The starting design is a 67-residue minibinder that lays two helices and a long C-terminal loop against its target, dihydroanticapsin 7-dehydrogenase from Pseudomonadota.

Target sequence: MRLTGRKSFITGAAKGIGLSVARAFAAEGAAVALADISEEESKKQSLEIKESYGVDAIGVKCDVGDTISVQNAIKETSEAFNGLDTIACMAATLTERLDVVDLPEDEWNRTLNVNLTGSFLVCKHGIPFLREAGGGSIILTASQMGQVAWPGSTAYCTTKGGILQLVKGIALDHKDENIRCNSISPGGVATDRLLARWGDMETAEKEWGPKHALGRLGQPDEIAAGAVFLASNESSFMTGADLLLDGGYTAW

Starting binder: SREALRRLLAAILDNGGKATKEQFRRIRELRRDVTDDDTVAILIELPEERKARGEPPVAHGLFVLPI

In silico complex, binder last:
Amino acid sequence: MRLTGRKSFITGAAKGIGLSVARAFAAEGAAVALADISEEESKKQSLEIKESYGVDAIGVKCDVGDTISVQNAIKETSEAFNGLDTIACMAATLTERLDVVDLPEDEWNRTLNVNLTGSFLVCKHGIPFLREAGGGSIILTASQMGQVAWPGSTAYCTTKGGILQLVKGIALDHKDENIRCNSISPGGVATDRLLARWGDMETAEKEWGPKHALGRLGQPDEIAAGAVFLASNESSFMTGADLLLDGGYTAW
Amino acid sequence: SREALRRLLAAILDNGGKATKEQFRRIRELRRDVTDDDTVAILIELPEERKARGEPPVAHGLFVLPI
């Protein structure tokens, strides 16, 4: 098992890619804390993970945009596992698809708060625990839209570009503490959120699949495999970098 | 409320999935009391109900959804 003995805190973990990351970490022997604004769902999923993989698993309430919520969730995780050495920030919010003239300032601020400030807060309050553990791995979630853009998506793209720079800053500032920090940049992934846009998955594949050189959407497990690599010692020479898992979306 | 948001989103989908500026303002107001997860759930449920009635699915461009 590639993550035996690891103690992980995963935000946005009640559903979607974050849940797939939590399950993949557990399958590799890690203890997993499923942090999400939906406390009930994260606790339900943690019980299913514990039953399926036989690892320590907990669900904790976490609004990544709220400092006290982040502090409490991290403290609870560290107490439950007797430490913390792995962080994955997967939380993101829905943003109205409007150009910058029509996008309200409060929608802009909410998007930045969840997608960008939330990752900052988790790192700020989590890194001291990684330091006490003697090091660790931090995984932030960017997007193909951290490198390219799409009409009506300026706030979202801005936050995901910001993640790419945040990763570099954290990697450089903590290089002497055995702490690595990297991002994952997914392309279009077959999640409930993508399904919600297109009405059904067949339509989503038909309309959005061809945007990727591989001609299809990715699966949550294909992103989770990248997260396992970044959490493991197999990526020991990777820090400050981005793992682009976009099926070639940005290659052409 | 969730039910009010659902009715508004249903009306938008029935009209081709495009919202006016006023409808976006109304969505924002209604979403203050509705989680992102519930919003996503509504946007999955409505196409399924349309399909059950024999109506075609409708793609929409209302939100930037994680990719």

Helix 2 is the more polar side of the interface, with binder F24 and R28 both meeting target E96. Helix 3 rests on target L94 and the stretch from D192 to G199. The loop forms backbone hydrogen bonds with target T95, R97 and R197. All structures and binding outcomes here are computed, and none has been measured experimentally. Each mutant is compared with the working design, meaning the best one so far.

H60V leaves computed binding about where it was. In the binder's loop, histidine lies against target R197 and hydrogen bonds to the backbone of A196. Valine gives up both contacts but keeps the main-chain bond to R197. Other loop residues pick up contacts, which may compensate, while binder D36 loses its salt bridge to target R110. The working design keeps H60.

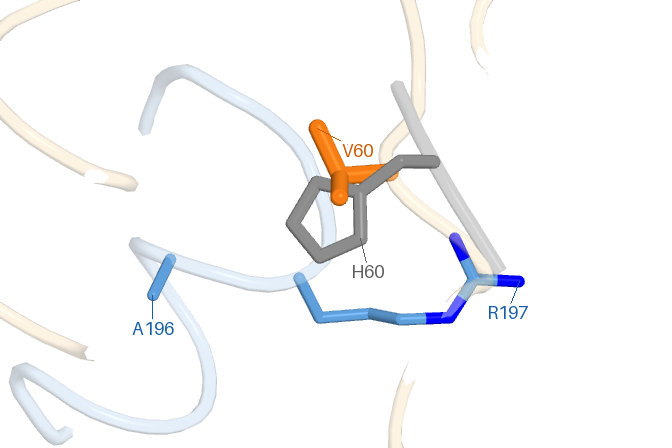
H60V beside target A196 and R197, with the old side chain in gray, the new one in orange and target residues in blue. Here and below, any dashes link polar atoms that lie close in one sampled model; a bond that most other predictions lack is treated as absent in the text.

V58D is predicted to bind far more weakly. This loop valine only grazes target R197 and W198, so its contacts hardly explain why the mutant cannot be placed reliably. A charge here may disturb the loop's shape.

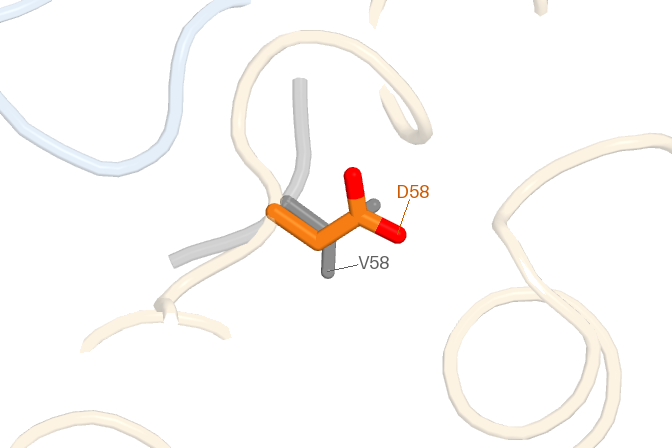
V58D laid onto the earlier pose, with no target residue close enough to draw.

With V40F, predicted affinity falls sharply. V40 sits on helix 3 among target L94, D192 and R193, and the mutant has no dependable bound position. A likely reading is that a space suited to valine cannot take an aromatic ring.

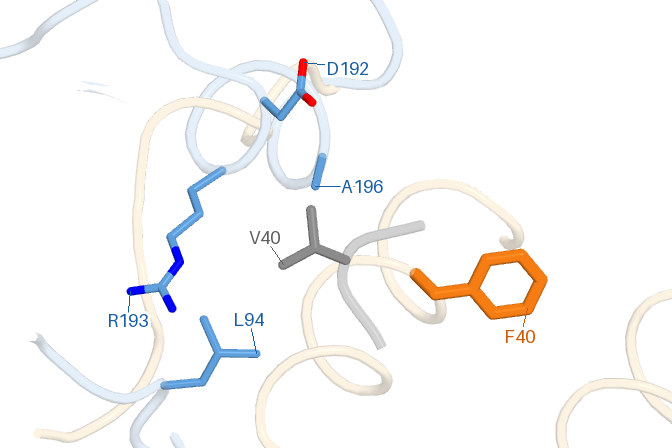
V40F laid onto the earlier pose, with target L94, D192, R193 and A196.

H60N comes out behind in the prediction. Asparagine holds no steady contact with the target, losing even the main-chain bond to R197 that valine kept. Binder A59 also leaves target W198, and binder K21 and R31 lose salt bridges, though D37 gains one. The cost may come from the loop sitting less securely.

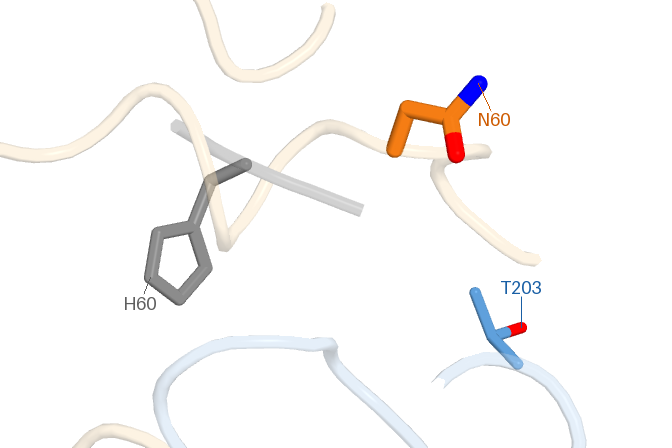
H60N near target T203, with the old binder laid onto the new pose.

A59S makes no real difference to predicted affinity. Alanine and serine both rest against target W198 from the loop, so the added hydroxyl seems tolerated without contributing anything. A59 stays.

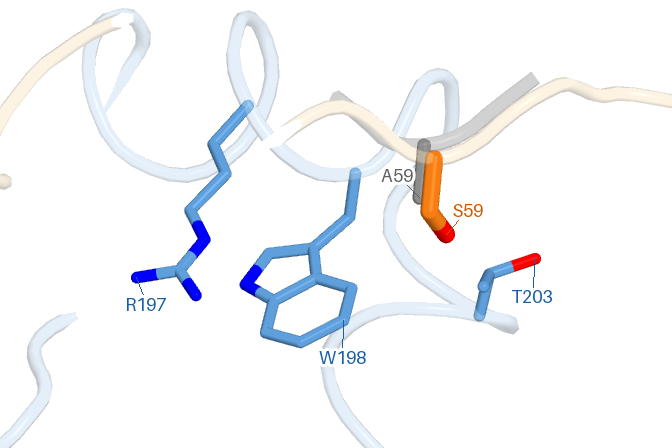
A59S with target R197, W198 and T203.

Computed binding holds level with I44L. On helix 3, leucine touches the same target residues as isoleucine: D192, L195 and A196. This patch appears indifferent to where a hydrophobic side chain of that size branches, and I44 is retained.

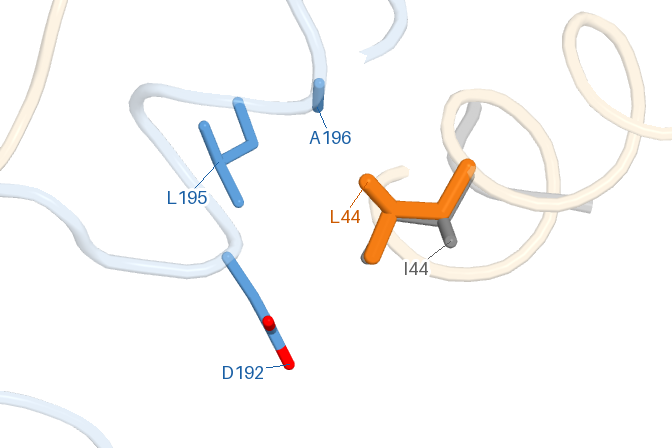
I44L with target D192, L195 and A196.

D36L sends computed binding down steeply. Binder D36, on helix 3, touches target L94, hydrogen bonds to its backbone and forms a salt bridge with R110. Leucine's side chain can make neither polar interaction, and the mutant's placement becomes uncertain. Since H60V lost that salt bridge at no net cost, the hydrogen bond, or simply being polar here, may matter more.

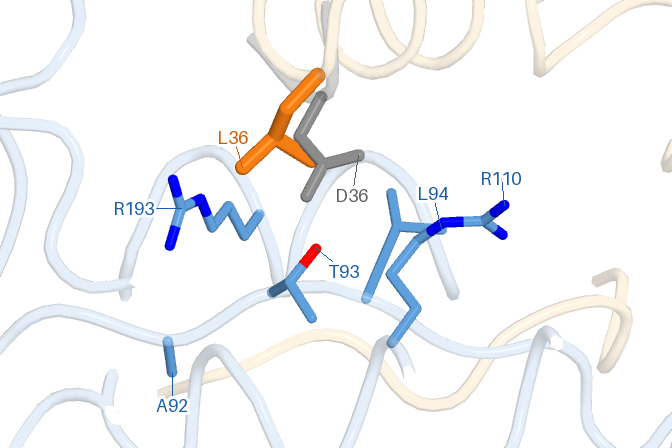
Binder D36L with target A92, T93, L94, R110 and R193.

F24R is predicted to bind more tightly. On helix 2, phenylalanine lies against target E96 and L98. Arginine keeps the L98 contact and forms a salt bridge with E96, plausibly suiting both neighbours because it carries a positive charge on a long aliphatic stem. Elsewhere, binder D37 pairs with target R193, R28 reaches target E107 and L65 reaches target W198, while binder K21 and A59 lose contacts. The F24R mutant becomes the working design.

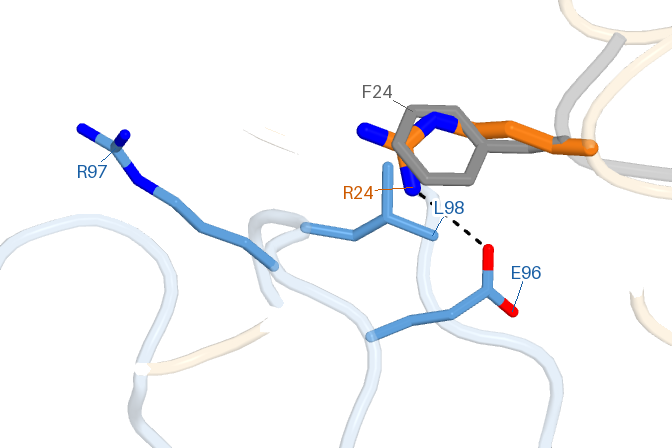
F24R with target E96, R97 and L98.

On that background, H60F lowers predicted affinity. Phenylalanine keeps the main-chain bond to target R197 but loses histidine's packing there and its bond to A196. Valine lost those without penalty, so the larger ring may do its harm by displacing other residues. Consistent with that, binder L65 comes away from target W198 and W208, and binder R31 loses a hydrogen bond to the backbone of target L94.

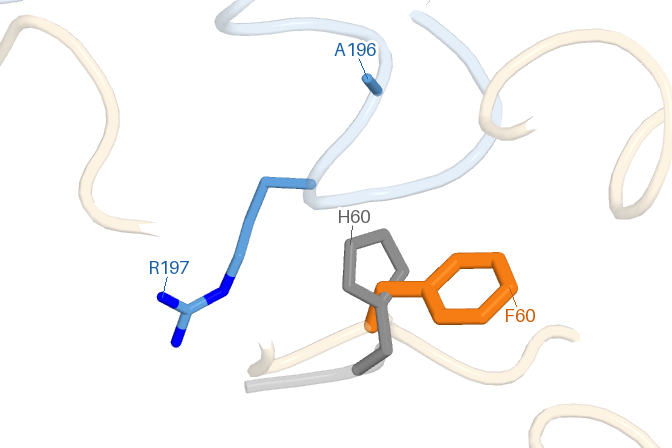
H60F with target A196 and R197.

L65F comes out far behind in the prediction. In the working design, this loop leucine nestles against target R197, W198 and W208. An aromatic ring might seem a natural partner for tryptophans, but the mutant yields no trustworthy bound arrangement. The site probably depends on shape as well as hydrophobicity, with little room for a larger, flatter side chain.

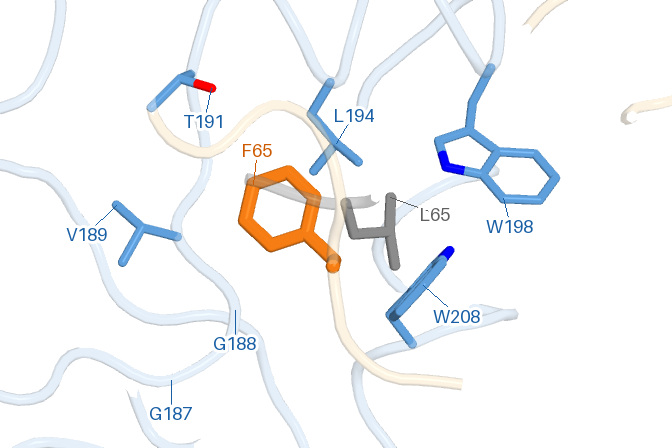
L65F amid target residues including V189, L194, W198 and W208.

Computed binding goes down a long way with P57L. The proline only brushes target W198, yet without it the binder cannot be positioned with confidence. Direct contacts do not account for this. Proline restricts the backbone, so it may help hold the loop in its binding shape.

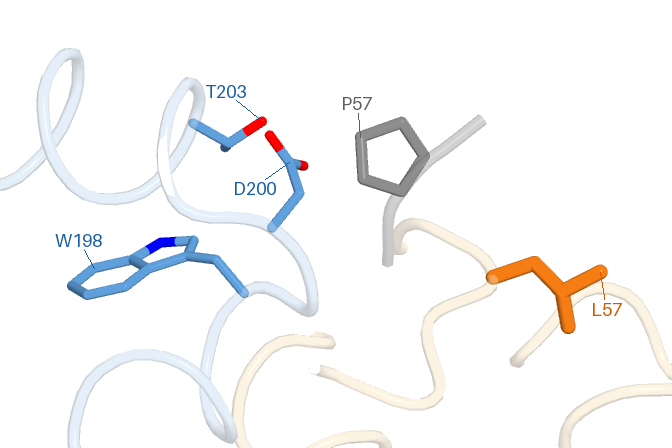
P57L laid onto the earlier pose, with target W198, D200 and T203.

Predicted affinity rises with P47L. On helix 3, proline touches only target G199, whereas leucine reaches A196 too. Binder R32 gains a salt bridge to target D106, and P57 settles against target G199 and D200, although binder I44 and I67 lose some contact. The benefit could come from the added packing or from removing proline, which lacks the backbone NH a helix uses for hydrogen bonding. The working design is now F24R+P47L.

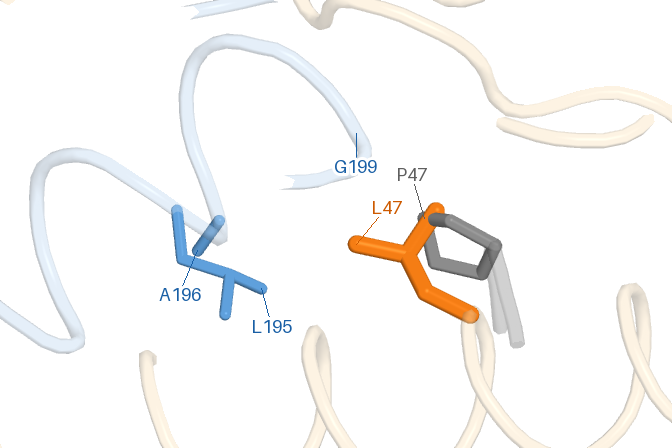
P47L with target L195, A196 and G199.

L47S comes out about even in the prediction. Serine keeps the contact with target G199 and gives up A196, which binder I44 touches again. The salt bridges from binder R32 and D37 also disappear. That a small polar residue matches leucine suggests the earlier gain owes more to removing proline than to hydrophobic bulk. L47 stays.

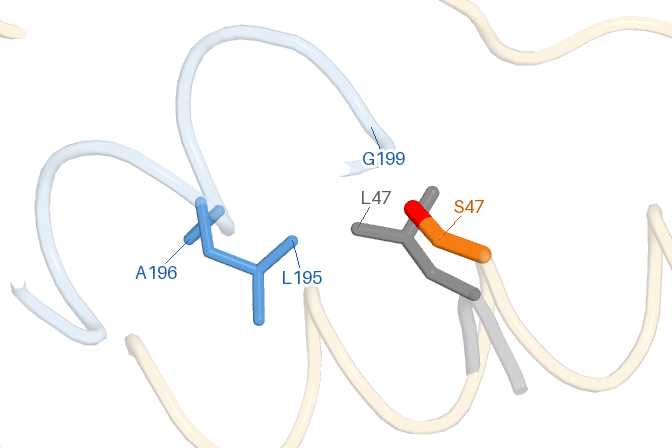
L47S with target L195, A196 and G199.

With F63Y, predicted affinity is essentially unchanged. Either ring lies along target L94, T95 and E96 from the binder's loop, and the hydroxyl finds no new partner. The working design keeps F63.

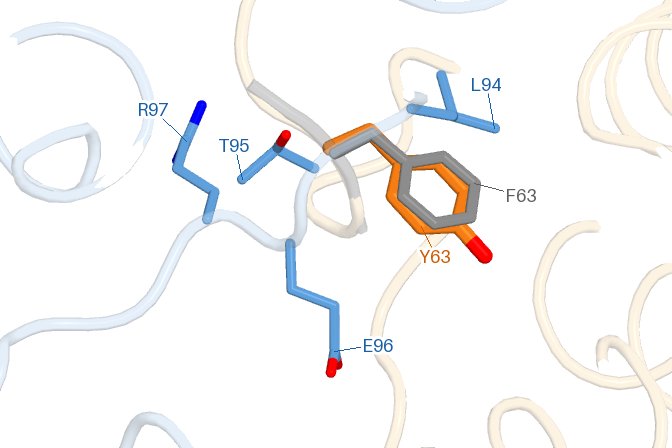
F63Y with target L94, T95, E96 and R97.

R31N is predicted to bind more weakly. Binder R31, on helix 2, sits near the like charge of target R110, but it also hydrogen bonds to the backbone of target L94. The shorter asparagine makes no lasting contact, and binder R32 and P57 lose their contacts with target D106, G199 and D200. Arginine's reach seems to outweigh any repulsion, and R31 stays.

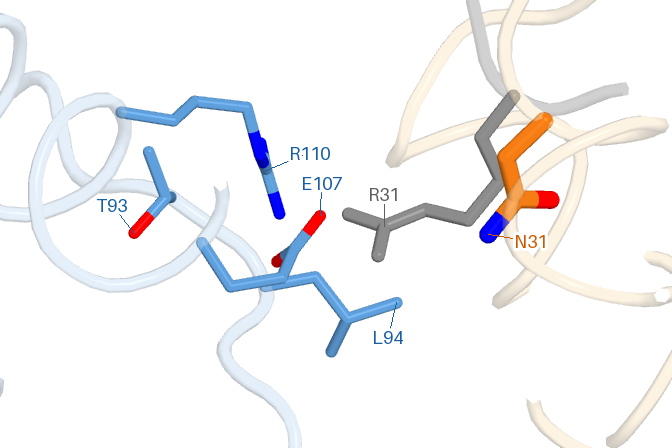
R31N with target T93, L94, E107 and R110.

The best design overall is F24R+P47L, which comes out far ahead of the start in the prediction and has a confidently modelled interface.

Final binder: SREALRRLLAAILDNGGKATKEQRRRIRELRRDVTDDDTVAILIELLEERKARGEPPVAHGLFVLPI

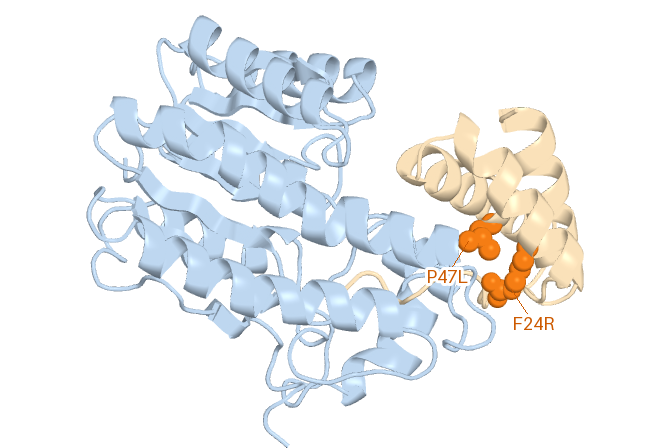
The whole final complex, with the target in pale blue, the binder in pale orange and the F24R and P47L side chains as orange spheres.

Against this target, the predictions favor long, positively charged side chains on helix 2: arginine at binder position 24, joining R28 at target E96, and at 31, reaching the backbone of target L94. On helix 3 they favor aspartate at 36, a compact valine at 40, isoleucine or leucine at 44, and leucine or serine in place of proline at 47.

In the binder's loop, they favor keeping P57, V58 and the backbone pairing with the target, along with leucine at 65 against the target's tryptophans. Position 59 accepts alanine or serine, 60 histidine or valine, and 63 phenylalanine or tyrosine. The changes to avoid for computed binding are phenylalanine at 40, 60 or 65, leucine at 36 or 57, aspartate at 58, and asparagine at 31 or 60.